Designing a Minibinder for a Streptomyces SH3 Domain

The binder covers a surface of short strands and adjoining loops on a bacterial SH3 domain protein from Streptomyces. This patch mixes histidines, valines and tyrosines with polar and charged side chains, and the 72-residue minibinder meets it mainly with helices 1 and 3.

Target sequence: MLGRNTKRTLALTGASAALLGAALMSSAPATADTAVVAWTHGKVHAGPALGERVVSHVNNGYSYNGQCWLEGDLVNDKGISNRNWVRLKLNSGGIGYVSAIYLKGNDKGNVPNHC

Starting binder sequence: DVAQDAKNFIKWMRKVGEKKFKSAKLQRKAAAIIAKAEKALASGLSDEELVSEQDKLYDRFEALEKEAKKEQ

This is the structural model for those sequences.
């Protein structure tokens, strides 16, 4: 049990020196975000539907934190159709949803986890 | 952050404009959209206001891309 230490302070977490060990850094959490790469510009919505408010955008060639995929509105754009959306952890600190048609990779933007 | 997303959006519009817009008319329209995006970034807008402005400018830029495709 962590006593008075917090994750914000490496000296206070009690595991700072152990974390400098390569073995701990080589462990990937099973639920780690997937880096998704946009192949074009696309809108990020507050939910997996085109009617939901736009809260951000993805830009061609940039990478984002994909948490999981889910089905939502059918999106038909640029000659591609797909019901799959990816939930993103935004750099702004919020959550957003982008249609997988705007992401490189398979029909789920290479995101393995279902929401 | 939202400001970094806006900067990335401006870079993307410049790259696309260099590649897809051949006529002076389309280039001028693209430059106007980019200039508005730069002004919005410099204006001290809240994150929500900046996202809203970005979304409007994206729609205008996408319409311009469609106009460019019709002129091939």
């Amino acid at each position: 049990m962590l006593g008075r230490n917090t994750k914000r302070t490496l000296a206070l977490t009690g595991a700072s020196a152990a974390l400098l060990g390569a073995a701990l850094m080589s462990s990937a959490p099973a639920t780690a975000d997937t880096a998704v790469v946009a192949w074009t510009h696309g809108k990020v919505h507050a939910g997996p539907a085109l009617g939901e408010r736009v809260v951000s955008h993805v830009n061609n060639g940039y990478s984002y934190n994909g948490q999981c995929w889910l089905e939502g509105d059918l999106v038909n754009d640029k000659g591609i159709s797909n019901r799959n959306w990816v939930r993103l952890k935004l750099n702004s600190g919020g959550i957003g949803y982008v249609s997988a048609i705007y992401l490189k990779g398979n029909d789920k933007g290479n995101v393995p986890n279902h929401c | 952050d939202v400001a970094q997303d806006a900067k990335n959006f401006i870079k993307w519009m410049r790259k696309v404009g260099e590649k897809k817009f051949k006529s002076a008319k389309l280039q001028r329209k693209a430059a106007a959209i980019i200039a508005k995006a730069e002004k919005a970034l410099a204006s001290g807008l809240s994150d929500e206001e900046l996202v809203s402005e970005q979304d409007k400018l994206y729609d205008r830029f996408e319409a311009l891309e469609k106009e460019a495709k019709k002129e091939q």

Nothing here has been assayed: all structures and effects on binding are model predictions. Each variant is made from the baseline, the best design so far, and is compared with it. Mutations are always in the binder.

If you make N8->M, predicted binding goes down. N8, on helix 1, lies against the target's N59 and Y62. Methionine trades its short polar amide for a longer, nonpolar chain, but the variant cannot be placed reliably, so its contacts are unknown.

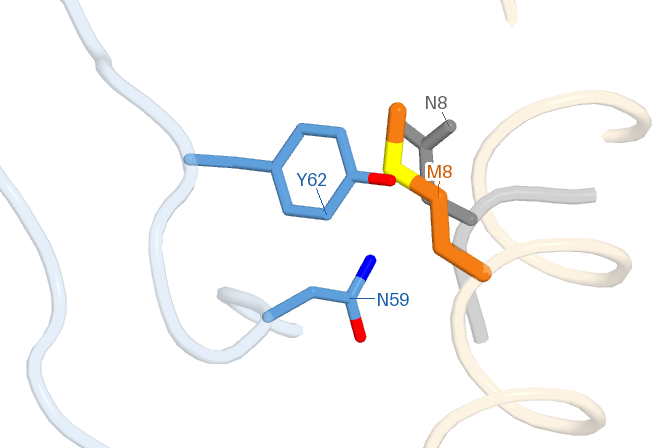
N8->M beside target N59 and Y62, with the old side chain gray, the new one orange and target residues blue, as in all the close-ups. These views use one predicted model apiece and draw its polar contacts as dashes; the text goes by what most predictions agree on, which may be fewer bonds.

The double mutation N8->I/D55->W sharply weakens predicted affinity. D55, on helix 3, forms a salt bridge with target K43, hydrogen-bonds to H57 and packs against both, as well as V54. Tryptophan is much bulkier and uncharged, while isoleucine removes the amide at position 8. No dependable pose emerges, and the two effects cannot be separated.

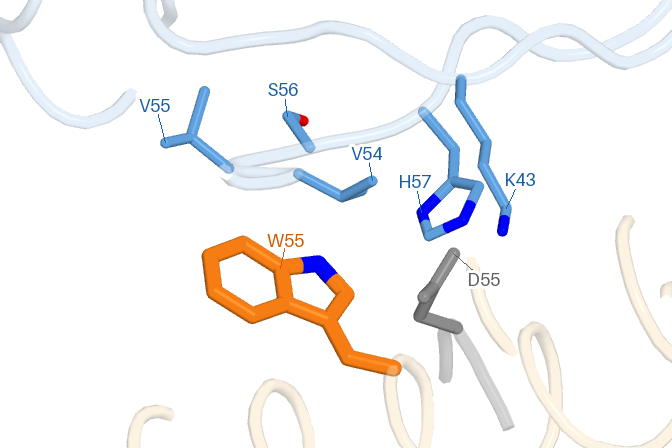
D55->W with target K43, V54, V55, S56 and H57.

The V51->Y variant will presumably bind much more weakly than the baseline. V51, on helix 3, makes a nonpolar contact with the target's V55. The new binding mode is uncertain, but an aromatic ring may be too large for a spot that accommodates valine.

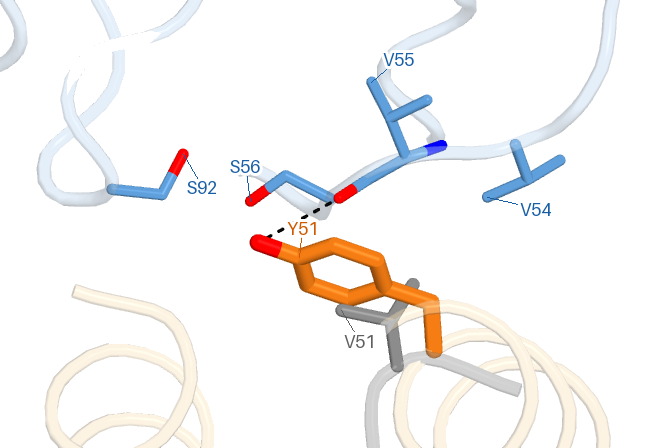
V51->Y with target V54, V55, S56 and S92.

If N8->G goes ahead, the baseline is expected to remain the better binder. Glycine has no side chain to rest on target N59 and Y62, and it tends to destabilize helices. Either could matter, though the model settles on no clear pose.

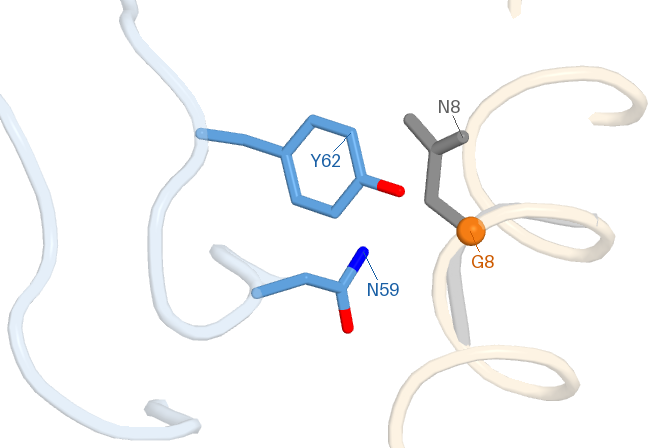
N8->G laid onto the baseline's pose, with target N59 and Y62.

Under D1->E, computed affinity holds about steady. Both acids only graze target N91 and S92 from the binder's N-terminal loop, so a little extra length probably matters little. Binder D55 stops packing on target H57, at no evident cost. The starting design remains the baseline.

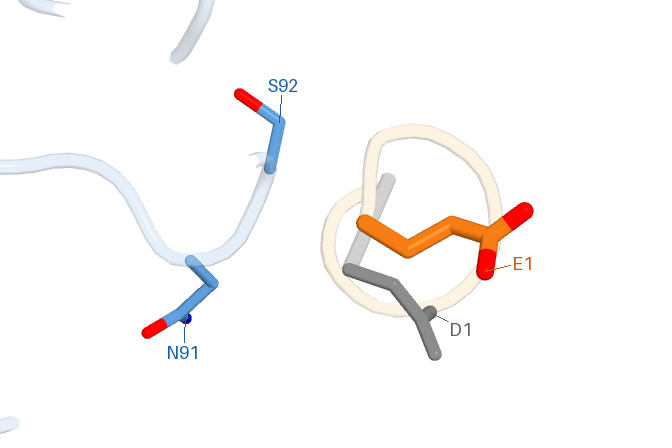
D1->E near target N91 and S92.

Were the binder to take on W12->N/Y58->M, the predicted result would be an improvement in binding. On helix 1, W12 packs against target H41 and N60, whereas asparagine hydrogen-bonds to the N60 backbone. On helix 3, Y58 packs against target H41 and K43 and hydrogen-bonds to the H41 backbone, whereas methionine rests against H41 and H57. Two large rings around H41 may fit less well than an amide and a flexible chain, but neither mutation can be credited alone. Both enter the baseline.

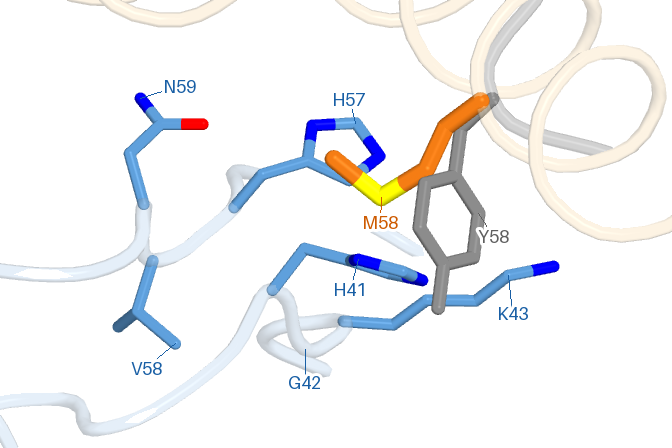
Y58->M with target H41, G42, K43, H57, V58 and N59.

If you make V51->I, modelled binding drops. Isoleucine still packs on target V55, but across the interface binder N12 loses its hydrogen bond to the target's N60 backbone. The added carbon may nudge the binder out of position, which would agree with tyrosine being too large here.

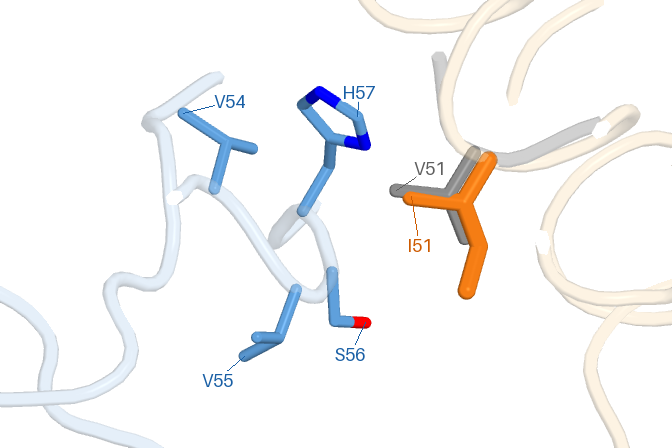
V51->I with target V54, V55, S56 and H57.

The mutation E62->M greatly weakens predicted affinity. E62, on helix 3, forms a salt bridge with target K78 but also sits near the negatively charged D77. Methionine would remove attraction and repulsion together. The pose is unresolved, but the result suggests that the salt bridge is worth the awkward neighbor.

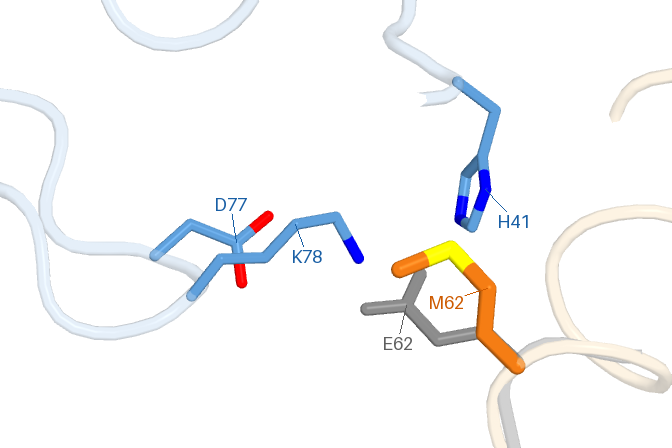
E62->M laid onto the baseline's pose, with target H41, D77 and K78.

The D5->N variant will presumably bind far more strongly than the baseline. In the baseline, D5 on helix 1 hydrogen-bonds to target N91 and, through its own backbone, to N59. Asparagine keeps the backbone bond and exchanges the N91 contact for hydrogen bonds to N59 and the H57 backbone. The side chains are nearly the same shape, but an amide can donate hydrogen bonds as well as accept them, which a charged carboxylate cannot. That likely explains the gain, and N5 is carried forward.

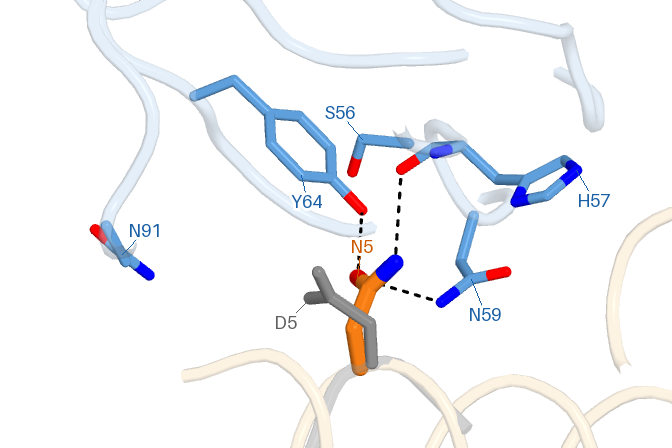
D5->N with target S56, H57, N59, Y64 and N91.

If D55->L goes ahead, the baseline is predicted to be much the better binder. Leucine can reproduce neither the salt bridge to target K43 nor the hydrogen bond to H57. With no trustworthy pose, we can only infer that a nonpolar side chain suits this polar spot poorly.

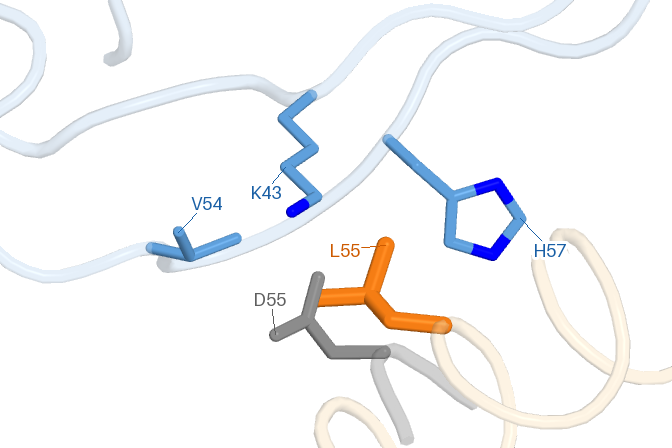
D55->L with target K43, V54 and H57.

Under N8->M, now made on the updated baseline, computed affinity falls steeply. Here N8 both packs on and hydrogen-bonds to target Y62. Methionine packs on N59 and Y62 but loses the hydrogen bond. Elsewhere, binder N5 gains a hydrogen bond to target S56, and binder D55 stops packing on H57. The extra packing at position 8 apparently does not make up for the amide.

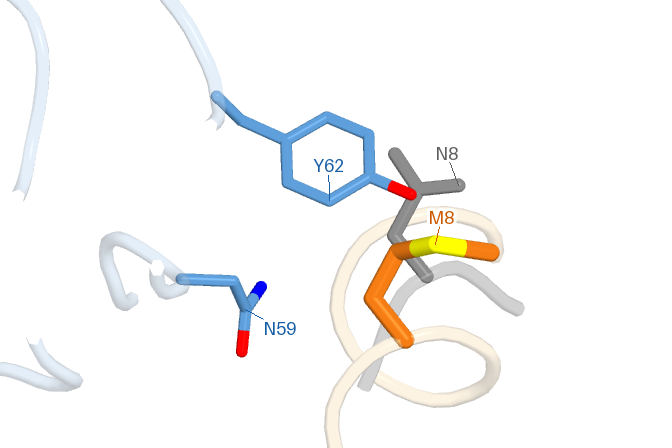
N8->M on the updated baseline, with target N59 and Y62.

Were the binder to take on D1->Y/E62->N, the predicted result would be a large loss of binding. D1 only brushes target N91, whereas E62 packs on H41 and pairs with K78. Asparagine is shorter and neutral, so losing the salt bridge is a plausible cause, as with methionine. However, the pose is uncertain and the tyrosine may contribute.

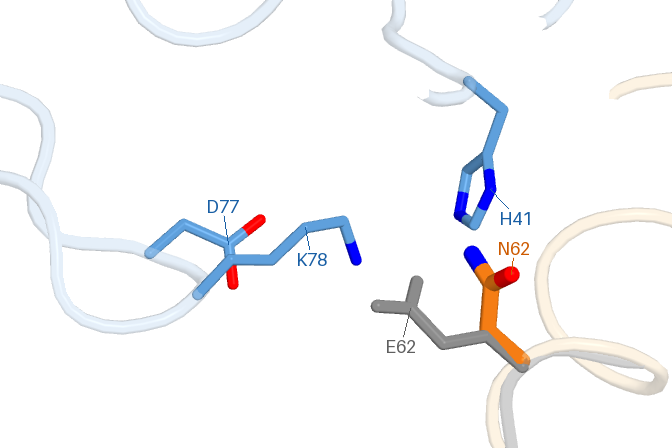
E62->N laid onto the baseline's pose, with target H41, D77 and K78.

If you make Q54->D/D55->L, predicted binding goes far down, and the model cannot place the binder with confidence. Q54, on helix 3, lies against target H57, and aspartate is shorter and charged. Since D55->L alone already causes a large predicted loss, we learn little about position 54.

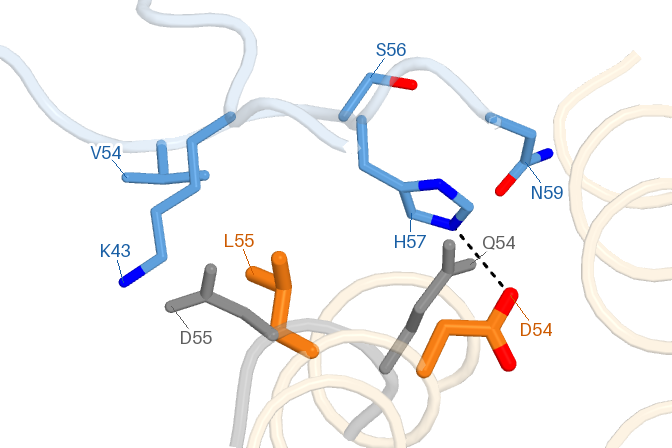
Q54->D/D55->L with target K43, V54, S56, H57 and N59.

The mutation D55->S improves predicted affinity. Serine gives up the salt bridge to target K43 and the packing on K43, V54 and H57, yet keeps the hydrogen bond to H57. Set beside leucine and tryptophan, this suggests that position 55 needs a small polar group more than a charge. Binder D59 still pairs with K43, perhaps making another acid dispensable, although the contacts do not show why serine does better. S55 joins the baseline.

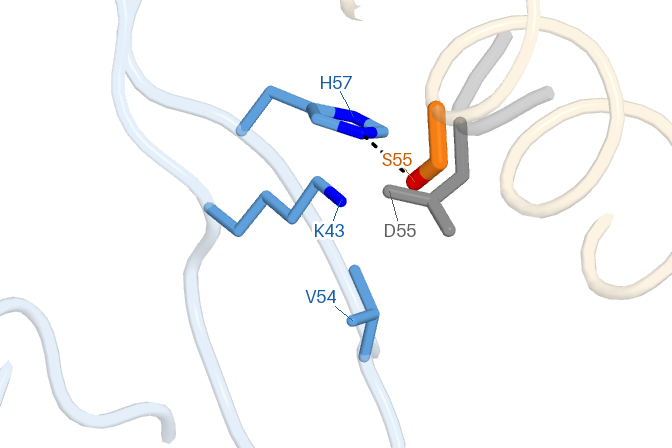
D55->S with target K43, V54 and H57.

The N8->M variant of this baseline will presumably bind far more weakly. N8 now packs on target Y62 without a hydrogen bond. Methionine packs on both N59 and Y62, and binder M58 picks up a contact with target K43. These contacts do not explain the loss, and a broken bond to Y62 cannot be the general reason that methionine fares poorly.

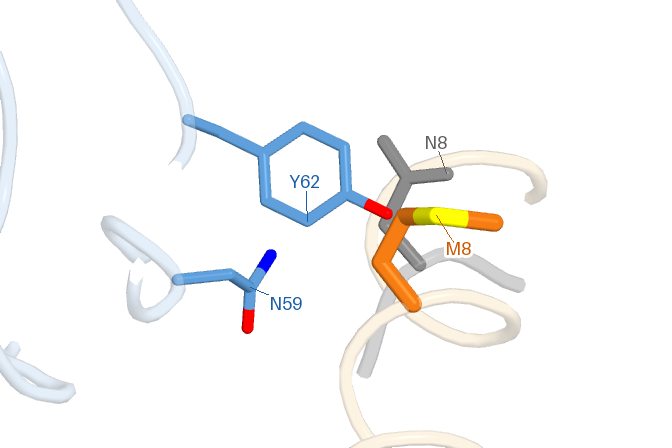
N8->M in the binder carrying S55, with target N59 and Y62.

If D59->G goes ahead, the baseline is expected to bind much better than the variant. D59, on helix 3, forms a salt bridge with target K43, while glycine makes no lasting contact. New packing between binder V51 and target S56 does not compensate. With serine at 55, K43 is left without an acidic partner, and glycine may also loosen the helix.

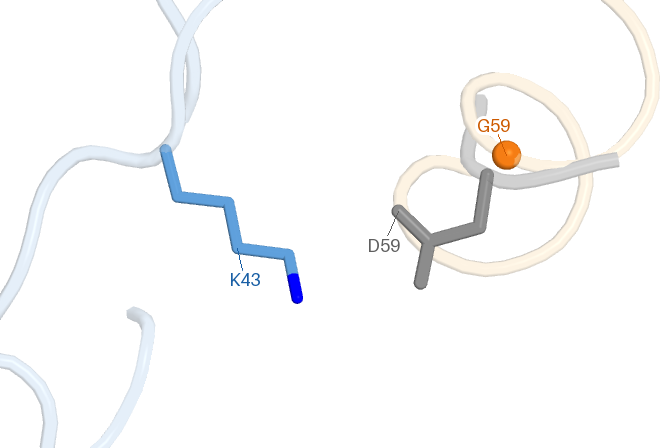
D59->G with target K43.

Under N8->M/K19->E, modelled affinity goes down sharply. Methionine packs on target Y62 as asparagine does, and binder M58 again gains contact with target K43. Position 19, on helix 1, has no steady contact with either charge. The contacts offer no explanation, but N8->M alone gives a similarly large loss.

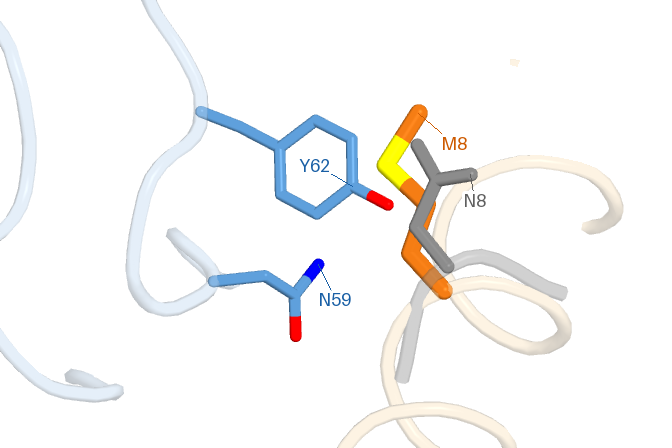
N8->M from the double mutation, with target N59 and Y62.

Were the binder to take on N5->H/Q54->E, the predicted result would be a severe loss of binding. Histidine puts a ring in place of the amide that bonds to target N59 and the H57 backbone, and glutamate adds a charge beside H57. Disrupting the bonds at position 5 is a reasonable guess, but the pose is unreliable and neither mutation is isolated.

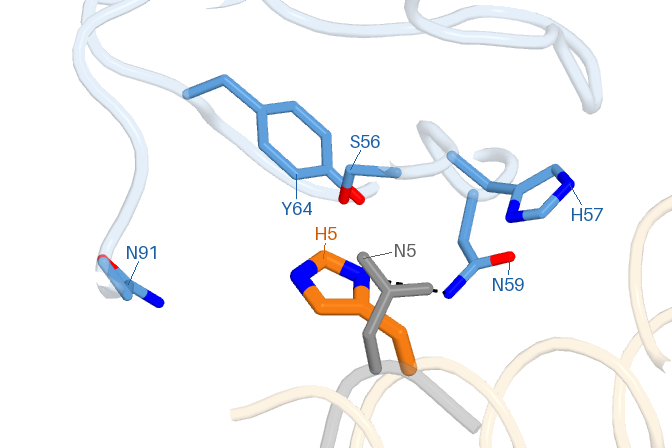
N5->H with target S56, H57, N59, Y64 and N91.

If you make E18->K, predicted binding stays about where it is. Neither side chain at this helix 1 position contacts the target steadily, which probably explains why reversing the charge is tolerated. The mutation is not kept.

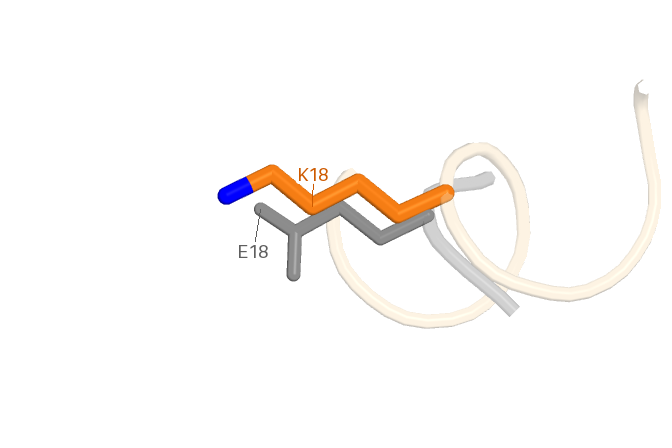
E18->K, with no target residue close enough to be drawn.

The best design overall carries D5->N/W12->N/D55->S/Y58->M. It is predicted to bind far better than the starting design, and its interface is modelled with confidence.

Final binder sequence: DVAQNAKNFIKNMRKVGEKKFKSAKLQRKAAAIIAKAEKALASGLSDEELVSEQSKLMDRFEALEKEAKKEQ

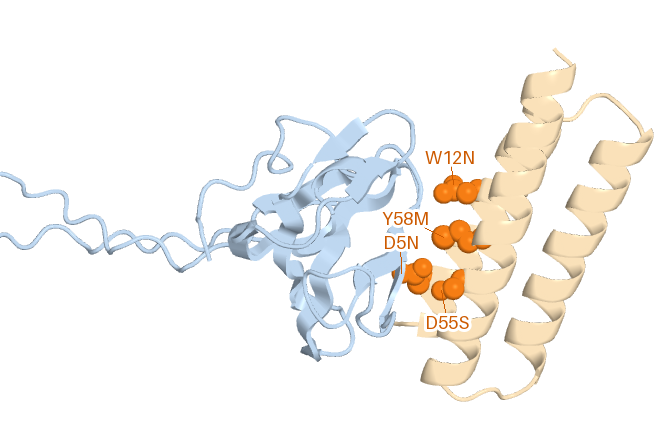
The final complex, with the target pale blue, the binder pale orange and side chains that differ from the start as orange spheres.

On helix 1, the predictions favor compact amides. Binder N5, the source of the largest predicted gain, hydrogen-bonds to target N59 and the H57 backbone. N8 rests against target Y62, and N12 bonds to the target's N60 backbone, though its benefit is seen only together with M58.

On helix 3, they favor a small nonpolar V51 against target V54 and V55, a small polar S55 bonding to H57, and a flexible M58 against H41 and H57. Q54 also packs on H57 but is never changed alone. Acids are preferred at binder positions 59 and 62: D59 pairs with target K43, and E62 pairs with K78 while bonding to H41.

The changes to avoid, by these predictions, are methionine or glycine at 8, side chains larger than valine at 51, bulky hydrophobic residues at 55, and loss of the acid at 59 or 62.